# Side chains at the interface of a minibinder and a DUF2383 protein

The starting design is a 65-residue minibinder that lays two helices against a largely helical target, a DUF2383 domain-containing protein from Eubacteriales. Every structure and binding outcome here is a computed prediction, with nothing measured in the laboratory.

Target sequence, possibly one domain of the protein: MMTQDIELLNQIHQNADMGRDSIRHIIQLSNDSQFLHALNSQLDEYEEAYDESGRLLRAQGVQAEDASPVAKAMSRVTSTMKSLVNPSTSKLAEMMIQGNTMGVTELKKQLNAYHGSNPAIVSLAKRQLNMEEKNIEEMKKYL

Starting binder: SRRREYQRPKALFLLPFFFQLTADLPDDEIRAVANEFIDPLAEGGIAEDDLQEARDVTDAYLARR

Computed backbone of the complex, before any changes:
């Protein structure tokens, strides 16, 4: 059964999945040790959000929609890109900000549309939004 | 939308970022990178309409360069 709880959890889970996949690939394109430290810290946060949203989806009796071919495709293109491009830290930070902003925008819209009352799901969505906003500010330091 | 309902592939949202990363490469290398991303998605069961849309986005990007 599709409910507003499941819809919001799926949005959180998909945002976390995209965030962790994207960070893993941006890490492969950087040689900046301070920037890499920041990225690995953010990756840990997205992994935690991924795990928690997945657990909550399973508690609702729903298998998470996350076994995606996108991760395989990202890995292949990243291998090819490493030999072809050498992006600056500033460029990578710009791309991180763009991606985080898209995630914040979509999650905020889903949370605003949520009329359910499950406090664990609302709390998780708000923590995700706060994390994304904080991560945007962190990335600005590298522009 | 129908695309959201079927878990529209995140690939269509990622292609512009790949174009940013490869902007300084020749068109044939940009296309090769895009295809390296798109082709495995077919093996993963992504709908052919979405794959064709991704190829069309790539064609349009290269035509505008």
């Amino acid at each position: 059964m599709m409910t507003q709880d499941i819809e919001l959890l799926n949005q959180i889970h998909q945002n976390a999945d995209m965030g962790r996949d994207s960070i893993r690939h941006i890490i492969q394109l950087s040689n900046d040790s301070q920037f890499l430290h920041a990225l690995n810290s953010q990756l840990d946060e997205y992994e935690e959000a991924y795990d928690e949203s997945g657990r909550l989806l399973r508690a609702q009796g729903v298998q998470a929609e996350d076994a995606s071919p996108v991760a395989k495709a990202m890995s292949r293109v990243t291998s090819t890109m490493k030999s072809l491009v050498n992006p600056s830290t500033s460029k990578l930070a710009e791309m991180m900000i763009q991606g985080n902003t898209m995630g914040v925008t979509e999650l905020k819209k889903q949370l605003n549309a949520y009329h359910g009352s499950n406090p664990a799901i609302v709390s998780l969505a708000k923590r995700q939004l706060n994390m994304e906003e904080k991560n945007i500010e962190e990335m600005k330091k590298y522009l | 939308s129908r695309r959201r309902e079927y878990q529209r592939p995140k690939a269509l949202f990622l292609l512009p970022f790949f174009f940013q990363l490869t902007a300084d490469l020749p068109d044939d290398e940009i296309r090769a990178v895009a295809n390296e991303f798109i082709d495995p998605l077919a093996e993963g069961g992504i709908a052919e309409d979405d794959l064709q849309e991704a190829r069309d986005v790539t064609d349009a990007y290269l035509a505008r360069r």

On binder helix 1, F13, L14, F17, F18 and L21 cover a surface rich in methionine, including target M18, M74, M81, M95 and M102. Binder K10 forms a salt bridge with target D17, and binder Q20 hydrogen-bonds to target K91 and Q98. In the following loop, binder L25 rests on target L84. Binder helix 2 sets V33, E36, F37, P40 and L41 along the target helix running from P69 to M81.

## Round 1: P9K

What happens when lysine replaces the proline in binder helix 1?

Prediction: The variant scores far above the starting design and becomes the running best. P9 has no stable partner, whereas K9 forms a salt bridge with target E106. Binder Y6 also gains a hydrogen bond to target D17, though a few packing contacts disappear elsewhere. Proline lacks the backbone NH that a helix uses for hydrogen bonding, so removing it may matter more than adding the charge.

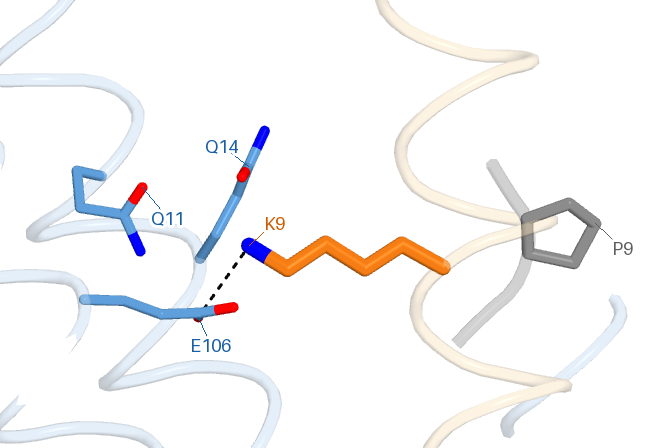
P9K with target Q11, Q14 and E106, showing the old side chain in gray, the new one in orange and target residues in blue. In every panel, a dashed line is a polar contact in that particular model; a bond that most other predictions lack is treated as absent in the text.

## Round 2: F17M

How does flexible methionine compare with phenylalanine at position 17 of binder helix 1?

Prediction: The two score about level, and F17 stays. The ring lies against target M95 and Q98, while methionine keeps M95 and reaches target H25. Either hydrophobic side chain seems able to fill this site.

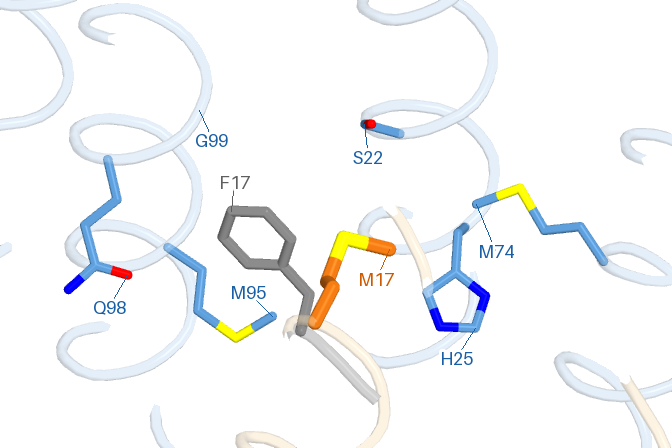
F17M with target S22, H25, M74, M95, Q98 and G99.

## Round 3: P40A

What follows from exchanging the proline in binder helix 2 for alanine?

Prediction: This design scores above the running best, so A40 is carried forward with K9. Where proline touches only target R76, alanine touches both A73 and R76. Farther away, binder R2 and Y6 pick up contacts with the target loop around E65. Alanine favors helices, and a more regular helix 2 may help the whole binder settle.

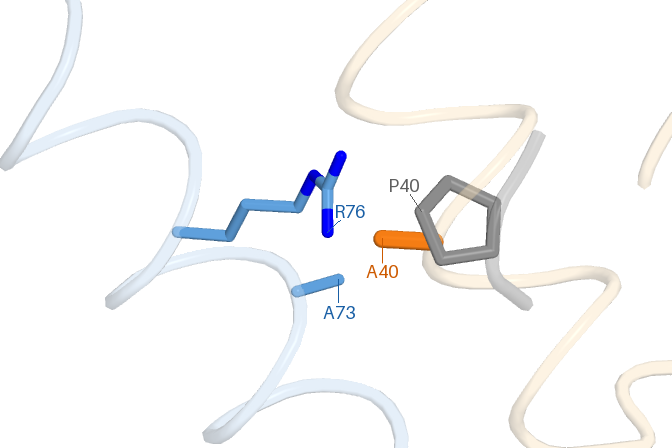
P40A beside target A73 and R76.

## Round 4: F17R and L25V

How does the binder fare with arginine in helix 1 and a shorter side chain in the loop?

Prediction: The pair scores below the running best and is dropped. R17 retains the contact F17 has with target M95, adding hydrogen bonds to that residue's backbone and to target S22. V25 rests on target L84, which L25 only grazes. However, binder F18 loses target M74 and V77. A charge may be costly in these hydrophobic surroundings, but neither mutation is tested alone.

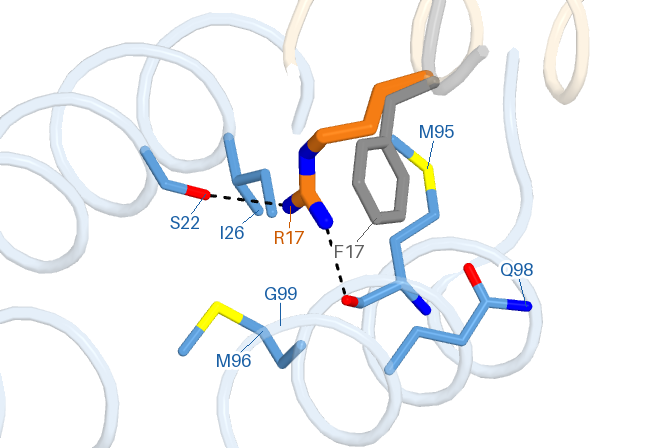
F17R among target S22, I26, M95, M96, Q98 and G99.

## Round 5: F18L and F37V

What if a phenylalanine on each binder helix becomes a smaller aliphatic residue?

Prediction: The result scores far below the running best, and both rings stay. F18 spans target H25, M74, V77 and M81, of which L18 keeps only M81. V37 holds target M74 and V77 but lacks the contact F37 makes with A73. The salt bridge from binder E36 to target R76 also goes. The hydrophobic center is probably underfilled, although the two mutations' shares cannot be separated.

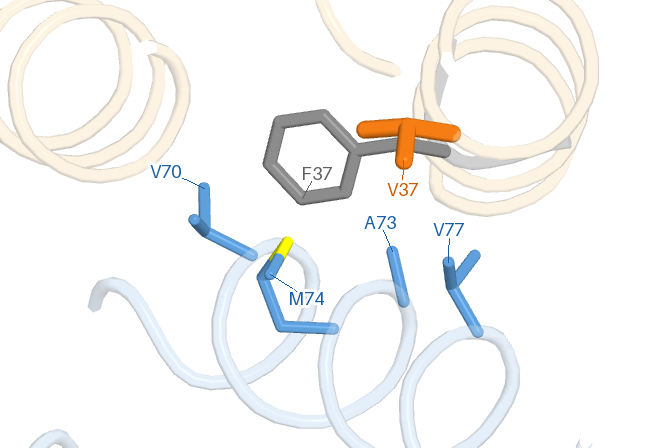
F37V facing target V70, A73, M74 and V77.

## Round 6: E36Q

Does it matter whether position 36 in binder helix 2 is charged?

Prediction: Glutamine scores about the same as glutamate, and E36 is retained. Q36 gives up the salt bridge to target R76 but still touches target V77 and hydrogen-bonds to target T80. The charge pair appears to add little, perhaps because water competes for both partners.

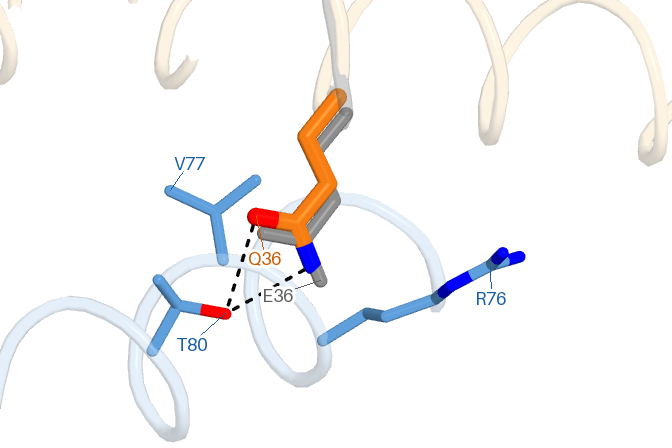
E36Q with target R76, V77 and T80.

## Round 7: K9L

What is the effect of leucine in place of K9 in binder helix 1?

Prediction: It scores on a par with the running best, which keeps K9. Lysine touches target M18 and pairs with target E106, while leucine finds no lasting contact. That these losses cost so little suggests the gain in round 1 comes mainly from removing proline.

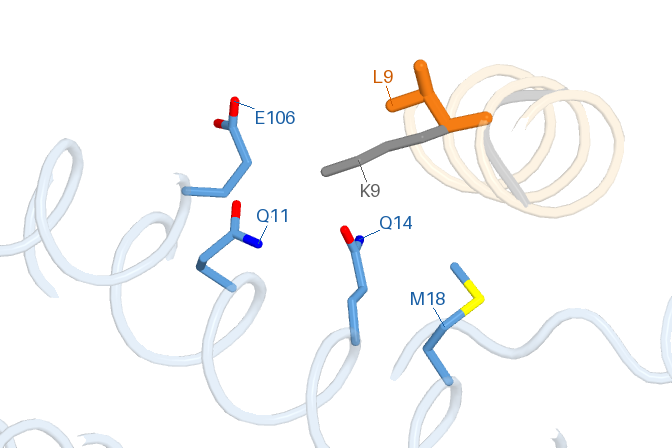
K9L with target Q11, Q14, M18 and E106.

## Round 8: R2K

How does exchanging one positive residue for another play out at the start of binder helix 1?

Prediction: The design scores much as before, and R2 remains. Both side chains lie against target E65, but only arginine forms a salt bridge with it. This peripheral charge pair seems dispensable.

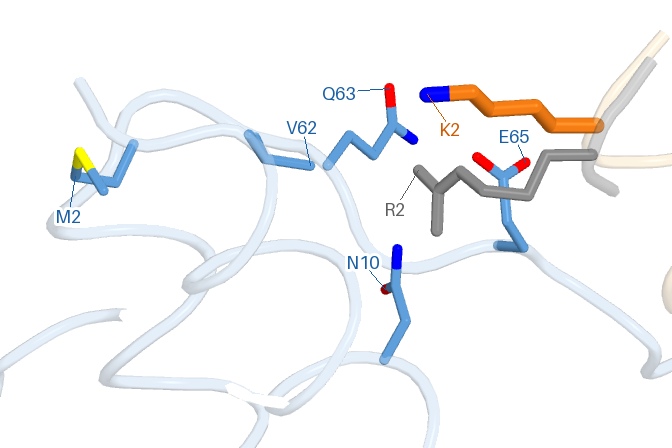
R2K with target M2, N10, V62, Q63 and E65.

## Round 9: R3A

What happens when the neighboring arginine in binder helix 1 is trimmed to alanine?

Prediction: R3A scores roughly even with the running best and is not adopted. Arginine leans on D66 in the target loop, whereas alanine only brushes target E65 and D66. The long side chain apparently contributes little.

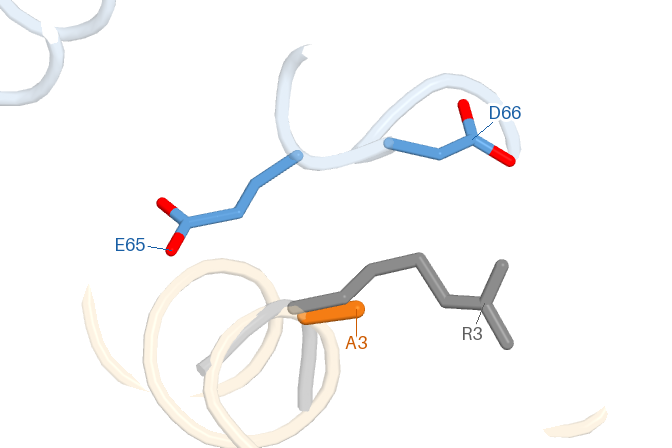
R3A near target E65 and D66.

## Round 10: K9V

How does a beta-branched residue fare at position 9 of binder helix 1?

Prediction: Valine scores about level with lysine, so K9 stays. The salt bridge to target E106 disappears, and contact with target M18 becomes faint. Three quite different residues now perform alike here, which supports the inference that avoiding proline is what counts.

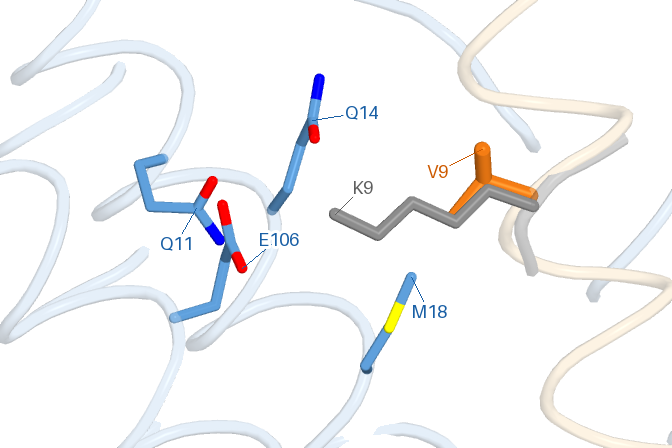
K9V with target Q11, Q14, M18 and E106.

## Round 11: Y6L and Q7L

What if leucines replace two hydrogen-bonding residues early in binder helix 1?

Prediction: Together they score about the same as the running best, and neither is kept. L6 loses the tyrosine's hydrogen bonds to target D17 and the Q14 backbone but still touches target Q14, E65 and A67. L7 loses the glutamine's bond to the target D66 backbone while staying against target A67 and V70. Nonpolar packing may be enough in this region.

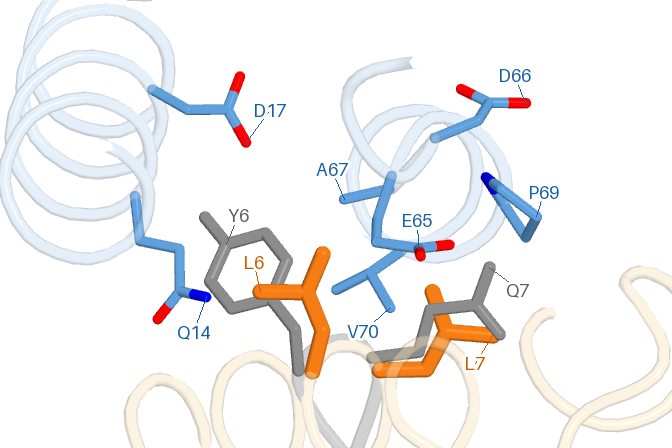
Y6L and Q7L with target Q14, D17, E65, D66, A67, P69 and V70.

## Round 12: A11V

What does extra bulk do at position 11 of binder helix 1?

Prediction: The variant scores close to the running best, leaving A11 in place. Valine sits against target V70, which alanine hardly reaches. Elsewhere, binder T22 gains target M81 while binder F18 loses target M74. A closer local fit need not improve predicted binding.

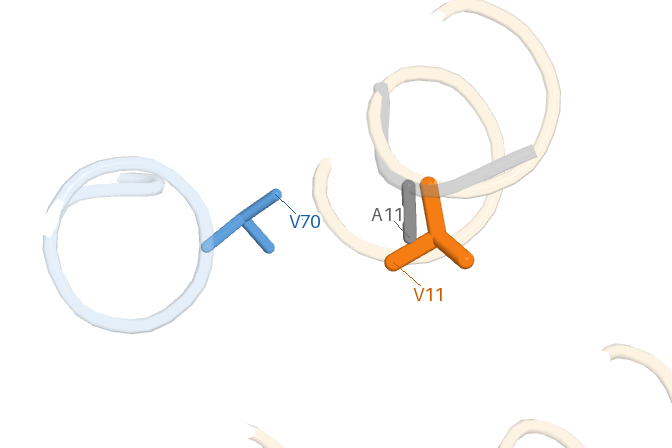
A11V next to target V70.

## Round 13: F13Y and Q20F

How does binder helix 1 respond to a hydroxyl at position 13 and an aromatic ring at position 20?

Prediction: This pair scores on a par with the running best and is set aside. Y13 keeps the phenylalanine's contacts with target M18 and M102 but loses G99. F20 trades the glutamine's hydrogen bonds to target K91 and Q98 for a backbone hydrogen bond with K91, and its packing extends from target M95 to K91 and E94. Gains and losses may offset each other.

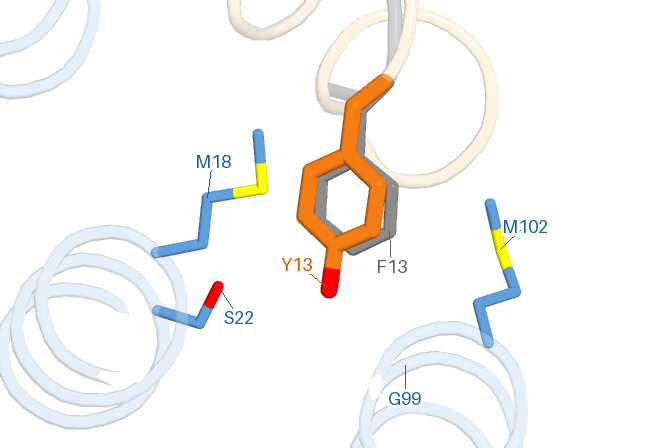
F13Y with target M18, S22, G99 and M102.

## Round 14: F17M and F18I

What happens when adjacent phenylalanines in binder helix 1 become methionine and isoleucine?

Prediction: The combination scores above the running best, and both mutations are carried forward. M17 keeps target M95 and adds target I26. I18 lets go of target H25 but holds M74, V77 and M81, more of the patch than L18 covers in round 5. Binder T22 also reaches target M81.

These side chains may fit the methionine-rich surface more closely than two rigid rings do. F17M alone makes little difference in round 2, which points toward I18 or the pairing, but that comparison uses an earlier design and F18I is not tested alone.

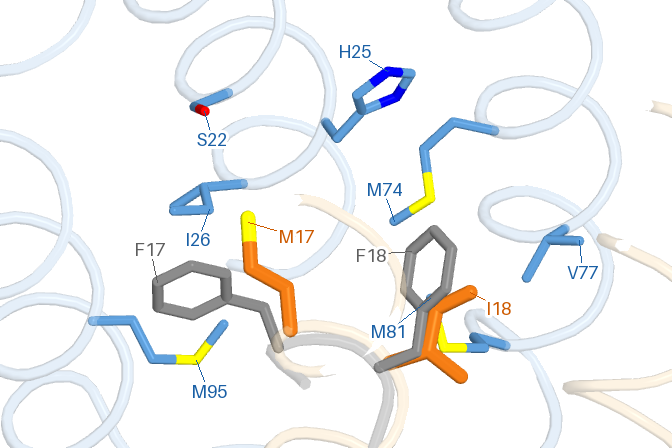
F17M and F18I with target S22, H25, I26, M74, V77, M81 and M95.

## Round 15: Q7L and A40L

What comes of adding a leucine to each binder helix?

Prediction: The design scores about even with the running best, which is unchanged. L7 keeps target A67 and V70 but lacks the glutamine's hydrogen bond to the target D66 backbone. L40 extends the alanine's contact from target A73 to R76, while binder E36 and E43 lose their salt bridges to that arginine. Added packing may balance the lost polar contacts.

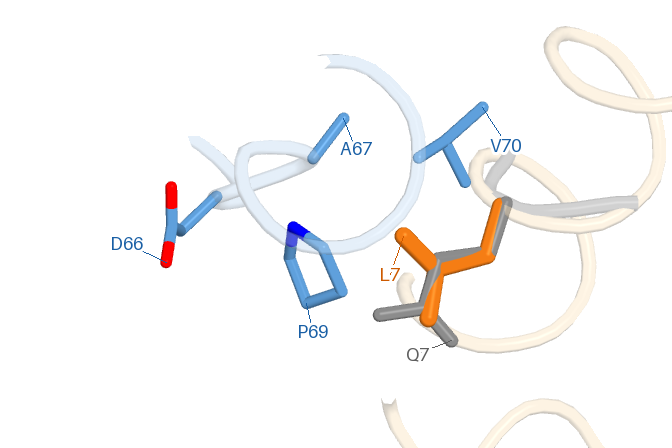
Q7L with target D66, A67, P69 and V70.

## Round 16: L41I

Does the side chain's branch point matter at position 41 of binder helix 2?

Prediction: Isoleucine scores below leucine, so L41 stays. Both touch target V70 and A73, so the local contacts do not explain the drop. Helix 1 contacts do shift, with binder Y6 losing target A67 and binder Q7 moving its hydrogen bond from the target D66 backbone to S68. Branching nearer the backbone might alter how the binder sits.

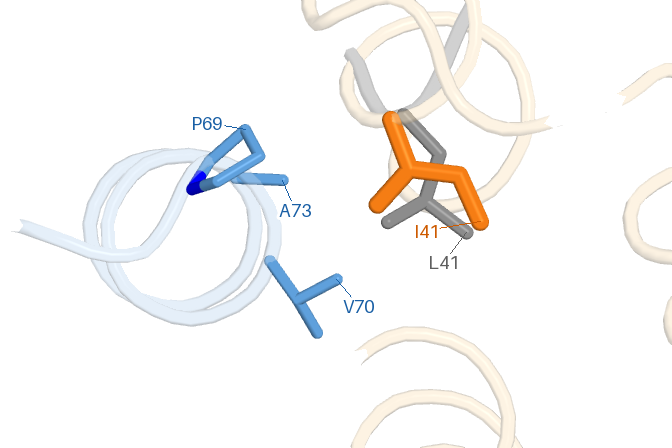
L41I beside target P69, V70 and A73.

## Round 17: A40L

How does leucine at position 40 of binder helix 2 perform by itself?

Prediction: It scores about the same as alanine, and A40 is retained. Leucine again keeps target A73 and adds R76, and that arginine again loses its salt bridges to binder E36 and E43. The site seems to accept either size of helix-favoring residue, consistent with proline removal explaining round 3.

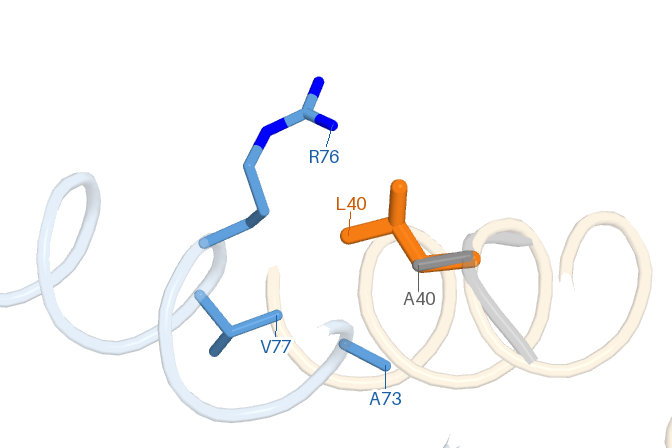
A40L with target A73, R76 and V77.

## The overall best design

The design from round 14 carries P9K, F17M, F18I and P40A. It scores far above the starting design, and its interface is predicted with confidence.

Final binder: SRRREYQRKKALFLLPMIFQLTADLPDDEIRAVANEFIDALAEGGIAEDDLQEARDVTDAYLARR

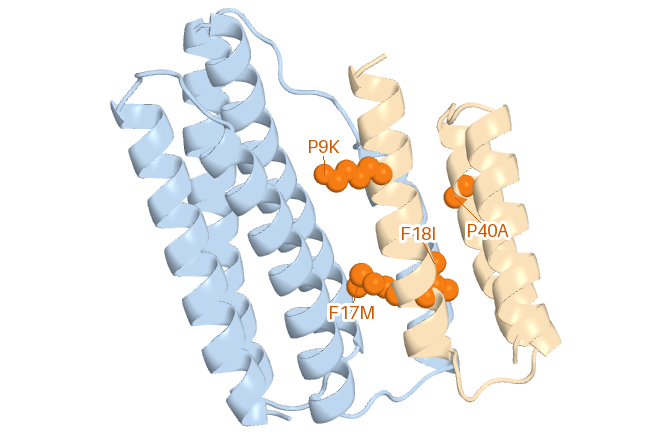
The whole final complex, with the target in pale blue, the binder in pale orange and the side chains from P9K, F17M, F18I and P40A as orange spheres.

## What this target wants from a binder

The predictions favor helices without proline at binder positions 9 and 40. The replacement matters less: lysine, leucine and valine perform alike at 9, as do alanine and leucine at 40.

The modelled interface rests on a broad hydrophobic face. Binder F13, L14, M17, I18 and L21 cover the target's methionines, while binder V33, F37 and L41 follow the target helix from M81 back to V70. The favored arrangement pairs methionine at 17 with isoleucine at 18, keeping phenylalanine at 37 and leucine at 41.

Around this face, binder positions 2, 3, 6, 7, 9 and 36 can give up a salt bridge, hydrogen bond or packing contact with little change in predicted binding, and extra bulk at 11 or 40 brings no clear benefit. Besides the two prolines, the predictions disfavor arginine at 17 combined with valine at 25, isoleucine at 41 and, most strongly, shrinking 18 and 37 together to leucine and valine.